# Substitutions in a minibinder against a MoaD/ThiS family protein

This site on the MoaD/ThiS family protein from Xylanibacillus composti posed a problem of mixed chemistry. Its strands offered leucines to bury, while its loops set methionines and a proline among an aspartate, a glutamine and a histidine. A binder had to cover nonpolar surface without leaving polar groups stripped of water and unpaired.

Target sequence: MKVMFSANGKLREALKGDVELYIEASSCSLHDAIRLVGEQLQPGQRDLLLDEDQHTVHQHILLAVNDEMVTEDEWLRDGDRISVLMPMAGG

Starting minibinder, 67 residues: MLSDFDRVYIYELADTDKKIVLLRKNGSVYAPGDEDKPLTASELAELIEEYGLIFLWTDEEARAELQ

Computed backbone of the complex, before any changes:
Amino acid sequence: MKVMFSANGKLREALKGDVELYIEASSCSLHDAIRLVGEQLQPGQRDLLLDEDQHTVHQHILLAVNDEMVTEDEWLRDGDRISVLMPMAGG
Amino acid sequence: MLSDFDRVYIYELADTDKKIVLLRKNGSVYAPGDEDKPLTASELAELIEEYGLIFLWTDEEARAELQ
Repeated sequence: MKVMFSANGKLREALKGDVELYIEASSCSLHDAIRLVGEQLQPGQRDLLLDEDQHTVHQHILLAVNDEMVTEDEWLRDGDRISVLMPMAGG
Repeated sequence: MLSDFDRVYIYELADTDKKIVLLRKNGSVYAPGDEDKPLTASELAELIEEYGLIFLWTDEEARAELQ
């Protein structure tokens, strides 16, 4: 399947824009897709998205599929658009 | 009651002392006072970008702050 991954903030800069994911599976959870994107990031950038153990998305990050806010347990389908929203850095 | 939601987020608006609360239930995100209509990702992205939402607290800490 093919899905689009889009983020905001520093994560968007780390990904250098939208990312097309080509997943050799007929089904994939949002969590699994996020981990795959995390594997494409350097360790320091990965921490923007995933916790220290690389097992869960940080609690302050909000997730959507096709503009609908969801949990990371959501199942993906071919052509889905993933949005990852992070708050602004403090300052 | 805040117990109806599985997560509570408190954000600060950048360059202000003002705070905003967002409520989460089953993945959906709501503003207080409009709990019948979940926010879309487009609406949340606009809130984050326009107001500069800075994450402060969630769950136990956020619930304690609101009391």

All structures and binding outcomes here were computer predictions, not measurements. Each step altered the template, meaning the best design so far, and substitutions were carried forward only if the result ranked higher. Target residues are always marked as such; all others belong to the binder.

## Step 1: methionine in place of Gly27, serine in place of Thr58

Predicted binding was weaker. In its loop, Met27 lay against target Val70 and Thr71, which glycine had only grazed, but Ser58 in strand 4 nearly lost touch with target Gln59. Hydrogen bonds from Arg24 to target Val70 and from Ala41 to the side chain of target Asp67 also disappeared. These losses may have outweighed the new packing.

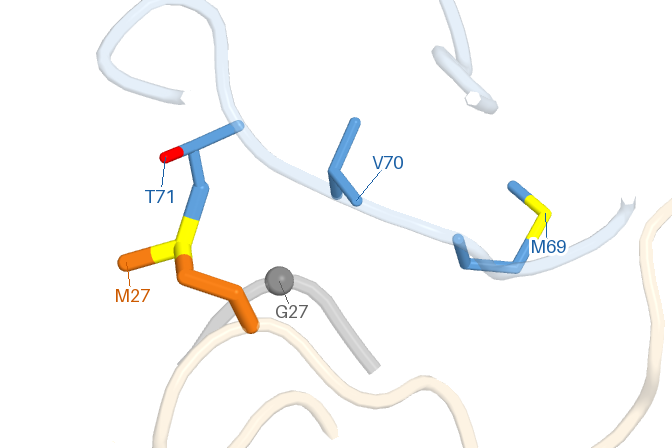
Methionine (orange) in place of Gly27 (gray), with target Met69, Val70 and Thr71 (blue). Only one of the repeated predictions is pictured each time, with dashes for its possible hydrogen bonds; the text follows the consensus of the predictions, so the two can differ.

## Step 2: isoleucine in place of Arg24, tryptophan in place of Ala41, asparagine in place of Leu53

This variant ranked far lower, and its position on the target was uncertain. In the template, Arg24 and Leu53 had hydrogen-bonded to the target backbone at Val70 and Met88, while Ala41 in helix 1 sat against target Asp67. Tryptophan may have been too bulky there, though its effect was not isolated.

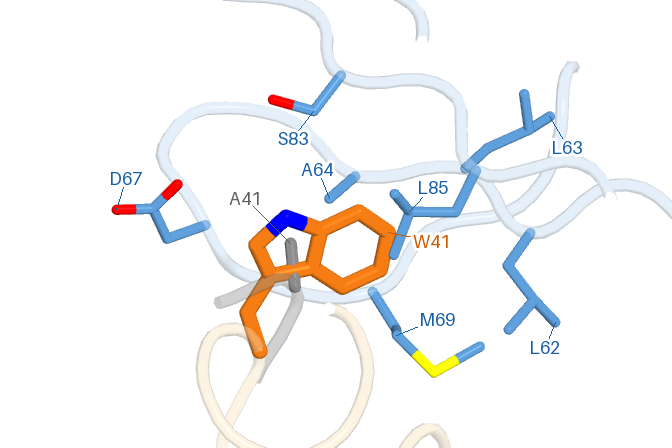
Tryptophan in place of Ala41, with target Ala64, Asp67, Met69 and Leu85.

## Step 3: tyrosine in place of Val29, leucine in place of Ala41

The pair was predicted to impair binding. Both side chains reached further, Tyr29 in strand 3 adding target Leu62, and Leu41 adding target Ala64, Met69 and Leu85. However, the backbone at positions 41 and 42 lost its hydrogen bonds to target Asp67, suggesting that extra bulk disturbed a close polar fit.

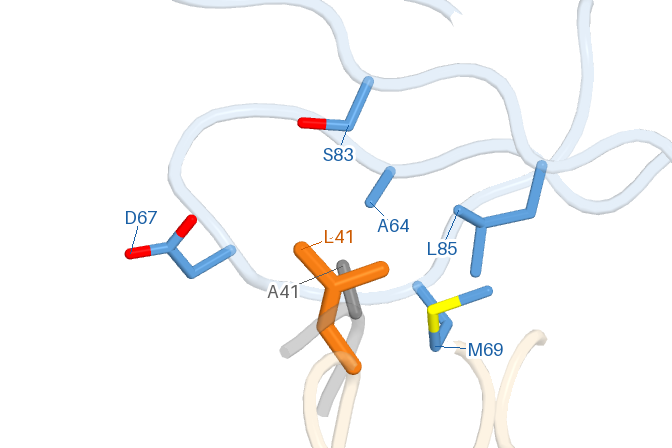
Leucine in place of Ala41, with target Ala64, Asp67, Met69 and Leu85.

## Step 4: glutamine in place of Leu44, leucine in place of Ile54

Predicted binding was much weaker, and no reliable complex emerged. Leu44 in helix 1 had rested on target Met69, and Ile54 in strand 4 on target Gly90. Burying a polar amide against methionine was plausibly costly, but the altered branching at position 54 could also have mattered.

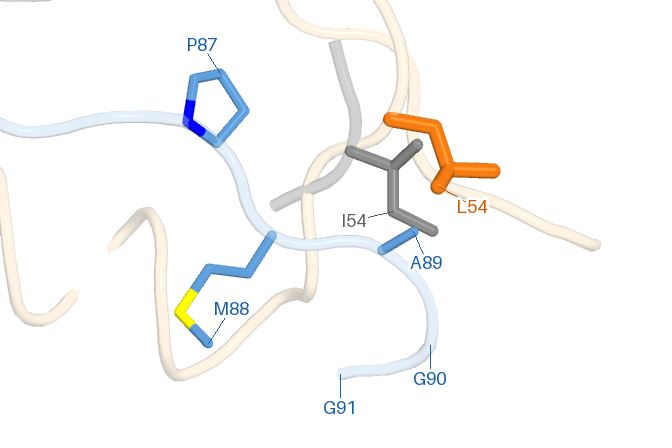
Leucine in place of Ile54, with target Pro87 through Gly91.

## Step 5: arginine in place of Tyr9, leucine in place of Arg24, glutamate in place of Leu53

The ranking was essentially unchanged. Positions 9 and 24, in strands 1 and 2, gave up their hydrogen bonds to target Gln59 and Val70, and Glu53 touched target Met88 without the former backbone bond. New backbone bonds, from Gly52 to target Ala89 and Ile54 to target Pro87, may have compensated.

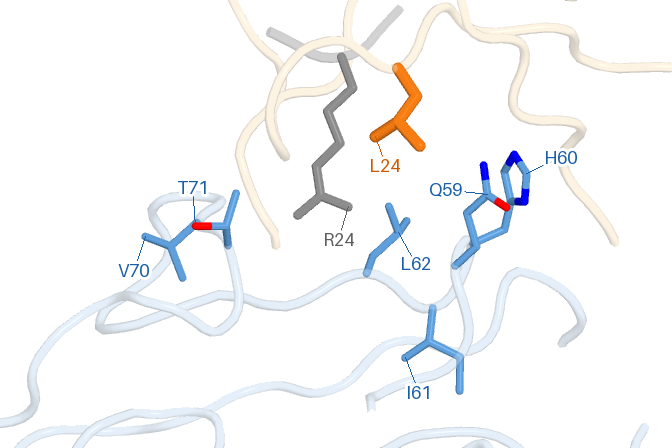
Leucine in place of Arg24, with target Gln59, Leu62 and Val70.

## Step 6: serine in place of Arg7, tryptophan in place of Tyr11, phenylalanine in place of Leu44

These substitutions were expected neither to help nor to hurt. Trp11 in strand 1 kept target Pro87 and added target Leu62, while Phe44 extended from target Met69 to target Leu62 and Leu85. Meanwhile, position 7 lost its faint contact with target Gln59, and Tyr9 its hydrogen bond there, perhaps cancelling the broader nonpolar coverage.

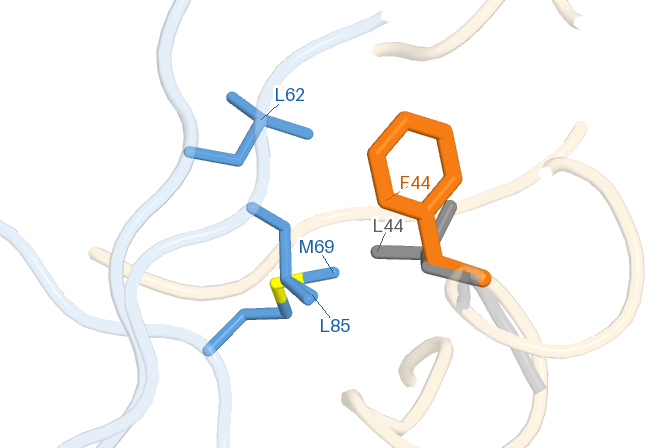
Phenylalanine in place of Leu44, with target Leu62, Met69 and Leu85.

## Step 7: threonine in place of Tyr9, asparagine in place of Ala41, phenylalanine in place of Ile54

The design ranked far below the template and could not be placed with confidence. The original residues had met the target at Gln59, Leu62, Asp67 and Gly90. Crowding at position 41 would fit steps 2 and 3, but the cause remained unresolved.

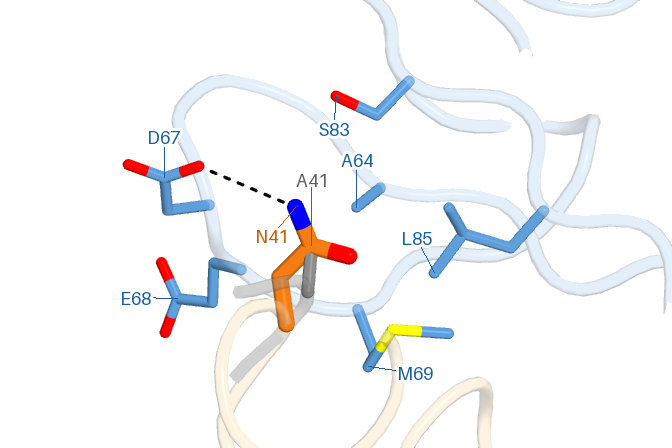
Asparagine in place of Ala41, with target Ala64, Asp67 and Met69.

## Step 8: leucine in place of Phe55, tyrosine in place of Glu65

Predicted binding was stronger, and this became the template. Leu55 in strand 4 touched target His60 and Pro87, as phenylalanine had, while position 65 in helix 2 made no lasting contact before or after. Arg24 gained a hydrogen bond to the backbone of target Ile61 and contact with target Leu62, though Thr58 loosened from target Gln59. The smaller leucine may have let the binder settle better, but neither substitution was tested alone.

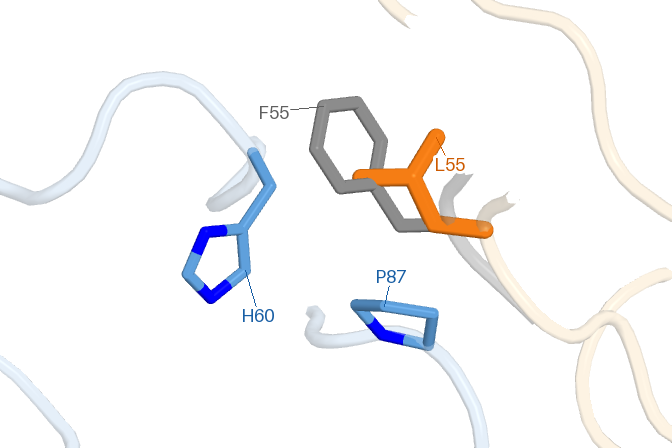
Leucine in place of Phe55, with target His60 and Pro87.

## Step 9: serine in place of Thr40, lysine in place of Arg63

This pair was expected to hurt. Loop position 40 still only brushed target Asp67 and Met69, and position 63 in helix 2 stayed off the interface. Val29 shifted from target Met69 to target Leu62, but the contacts offered no clear explanation.

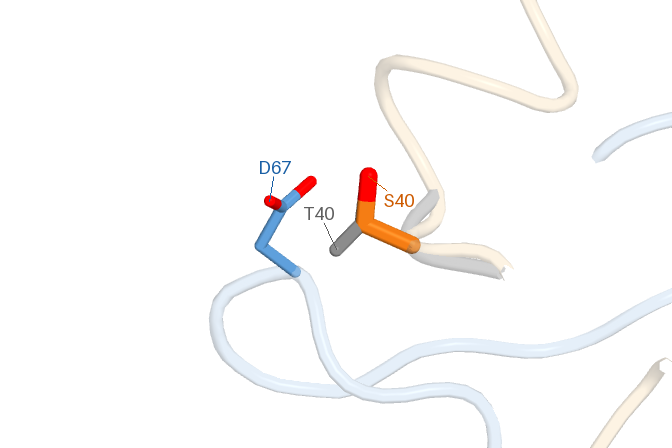
Serine in place of Thr40, with target Asp67.

## Step 10: phenylalanine in place of Tyr9, glutamine in place of Arg24, threonine in place of Ser42

The variant ranked higher, and all three substitutions joined the template. Lacking a hydroxyl, Phe9 stayed on target Leu62 but lost the hydrogen bond to the backbone of target Gln59, which Arg7 now engaged. Gln24 gave up arginine's hydrogen bonds, while Thr42 preserved serine's bonds to target Asp67. Ala45 also reached target Leu85, so a better seating of helix 1 may have contributed.

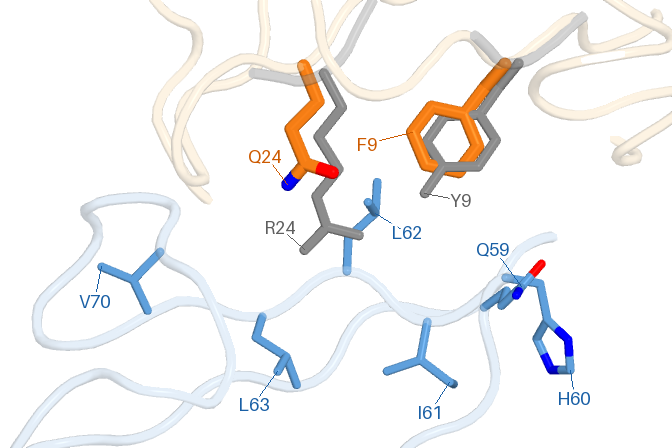
Glutamine in place of Arg24 and phenylalanine in place of Tyr9, with target Gln59, Leu62 and Val70.

## Step 11: glutamate in place of Arg7, aspartate in place of Leu39

This was expected to be a much weaker binder, and it had no dependable bound arrangement. Glutamate could not donate arginine's hydrogen bond to target Gln59, and aspartate put a charge where a loop leucine had skimmed target Met69. Either could have been responsible.

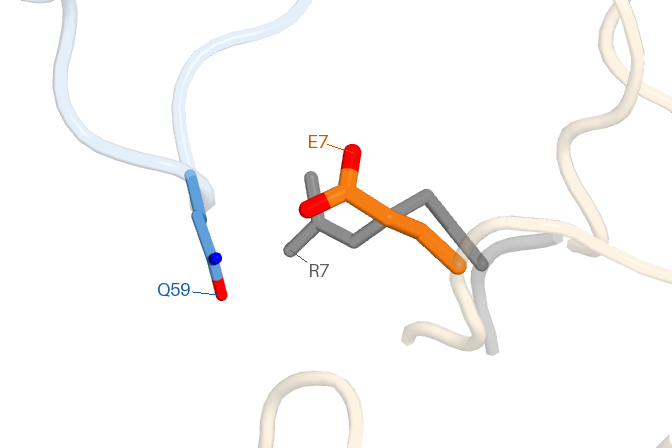
Glutamate in place of Arg7, with target Gln59.

## Step 12: methionine in place of Leu39, tryptophan in place of Leu44

Predicted binding was far weaker. Met39 remained marginal, while Trp44 kept leucine's contacts with target Leu62, Met69 and Leu85 and added target Pro87. Yet Phe9 and Ala45 lost their packing, and Leu53 its backbone bond to target Met88. The large indole may have wedged the surfaces apart.

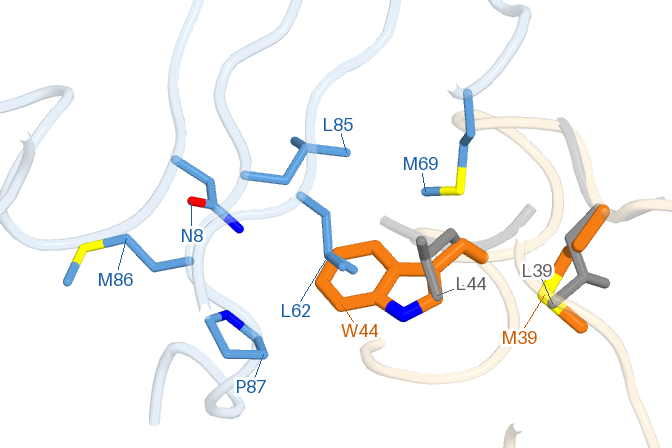
Tryptophan in place of Leu44 and methionine in place of Leu39, with target Leu62, Met69, Leu85 and Pro87.

## Step 13: valine in place of Leu44, phenylalanine in place of Leu55, lysine in place of Trp57

The combination ranked lower. The shorter Val44 no longer reached target Leu62, a plausible cost. Phe55 kept target His60 and Pro87 but reversed part of step 8, and position 57 in strand 4 had no stable target contact in either form.

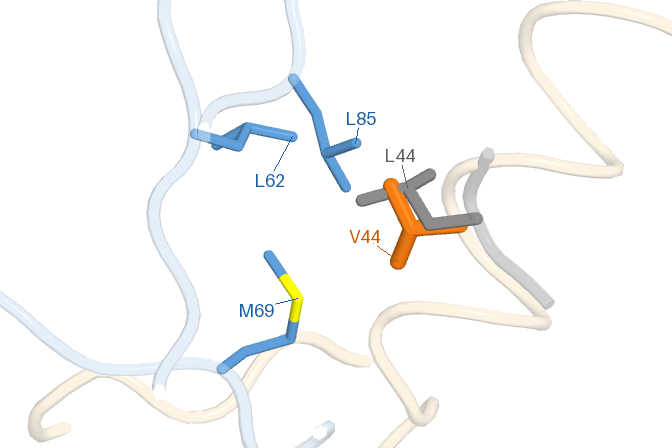
Valine in place of Leu44, with target Leu62, Met69 and Leu85.

## Step 14: isoleucine in place of Gly27, threonine in place of Ile48 and of Leu55

These substitutions were predicted to impair binding severely, leaving no trustworthy complex. Ile48 in helix 1 had covered target Pro87 and Met88, and Leu55 target His60 and Pro87. Small, polar threonines probably suited that surface poorly, although replacing the loop glycine may also have hurt.

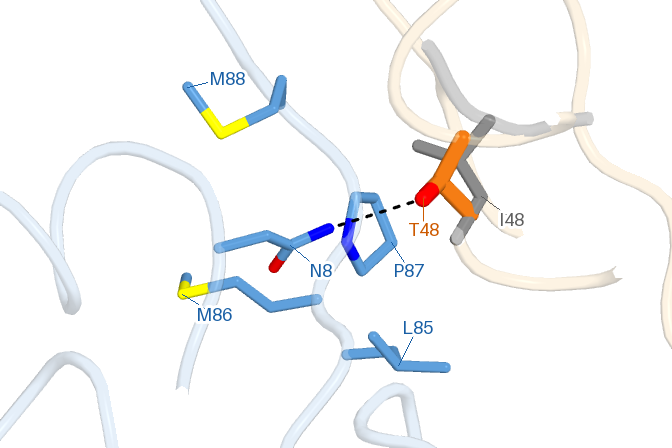
Threonine in place of Ile48, with target Leu85, Pro87 and Met88.

## Step 15: glutamate in place of Pro32, serine in place of Thr40, isoleucine in place of Thr58

This set was predicted to improve binding and was carried forward. Ile58 lay against target Gln59 and His60, whereas threonine had only grazed the former. Glu32, in a loop, made no steady contact, and Ser40 stayed peripheral. Isoleucine's larger nonpolar surface was the most visible explanation, though not an isolated one.

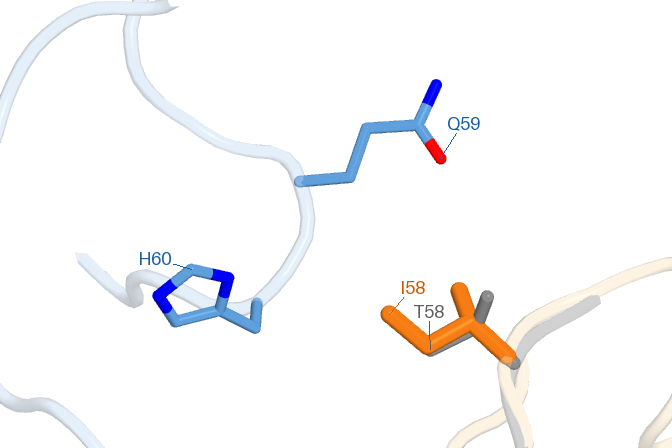
Isoleucine in place of Thr58, with target Gln59 and His60.

## Step 16: alanine in place of Val8, valine in place of Leu44

The result ranked far lower. As in step 13, Val44 retained target Met69 and Leu85 but lost target Leu62. Position 8 in strand 1 had no steady target contact, so any cost from alanine may have come through the binder's own fold.

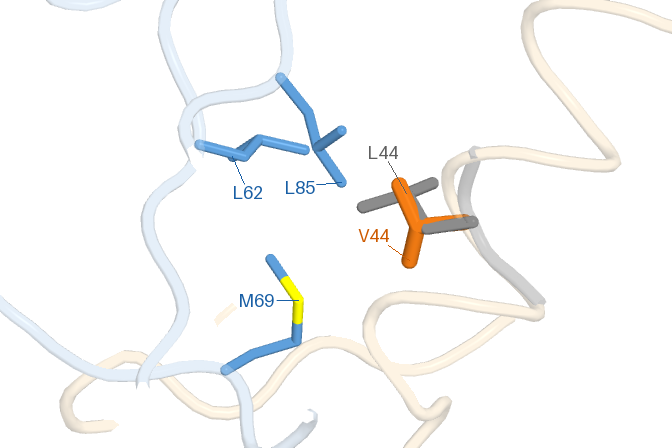
Valine in place of Leu44, with target Leu62, Met69 and Leu85.

## The final design and what the target favored

The best design came from step 15, ranked far above the start and had a confidently predicted interface. It carried Phe9, Gln24, Glu32, Ser40, Thr42, Leu55, Ile58 and Tyr65.

Final sequence: MLSDFDRVFIYELADTDKKIVLLQKNGSVYAEGDEDKPLSATELAELIEEYGLILLWIDEEARAYLQ

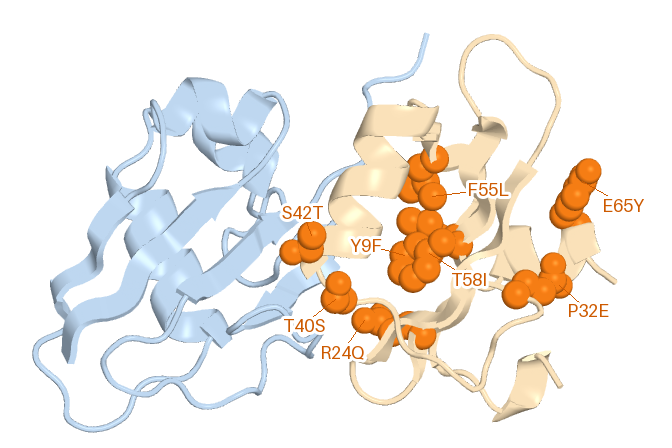
The final complex, with the target pale blue, the binder pale orange and side chains that differ from the start as orange spheres.

The predictions favored a nonpolar center of well-matched size, although every lesson was inferred from grouped substitutions. Leu44 spanned target Leu62, Met69 and Leu85, supported by Phe9, Val29 and Ala45. Tyr11, Ile48 and Leu55 covered target Pro87, Ile54 met target Gly90, and Ile58 lay along target Gln59 and His60.

They also favored hydrogen bonds around that center: a small Ala41 and a hydroxyl-bearing residue 42 at target Asp67, Arg7 at the backbone of target Gln59, and backbone pairing between Leu53 and target Met88.

The choices to avoid, by these predictions, were anything larger than alanine at 41, threonines at 48 and 55, acids at 7 and 39, and bulky replacements for Gly27. At position 44, phenylalanine appeared tolerable, but designs with short valine, polar glutamine or oversized tryptophan all ranked lower.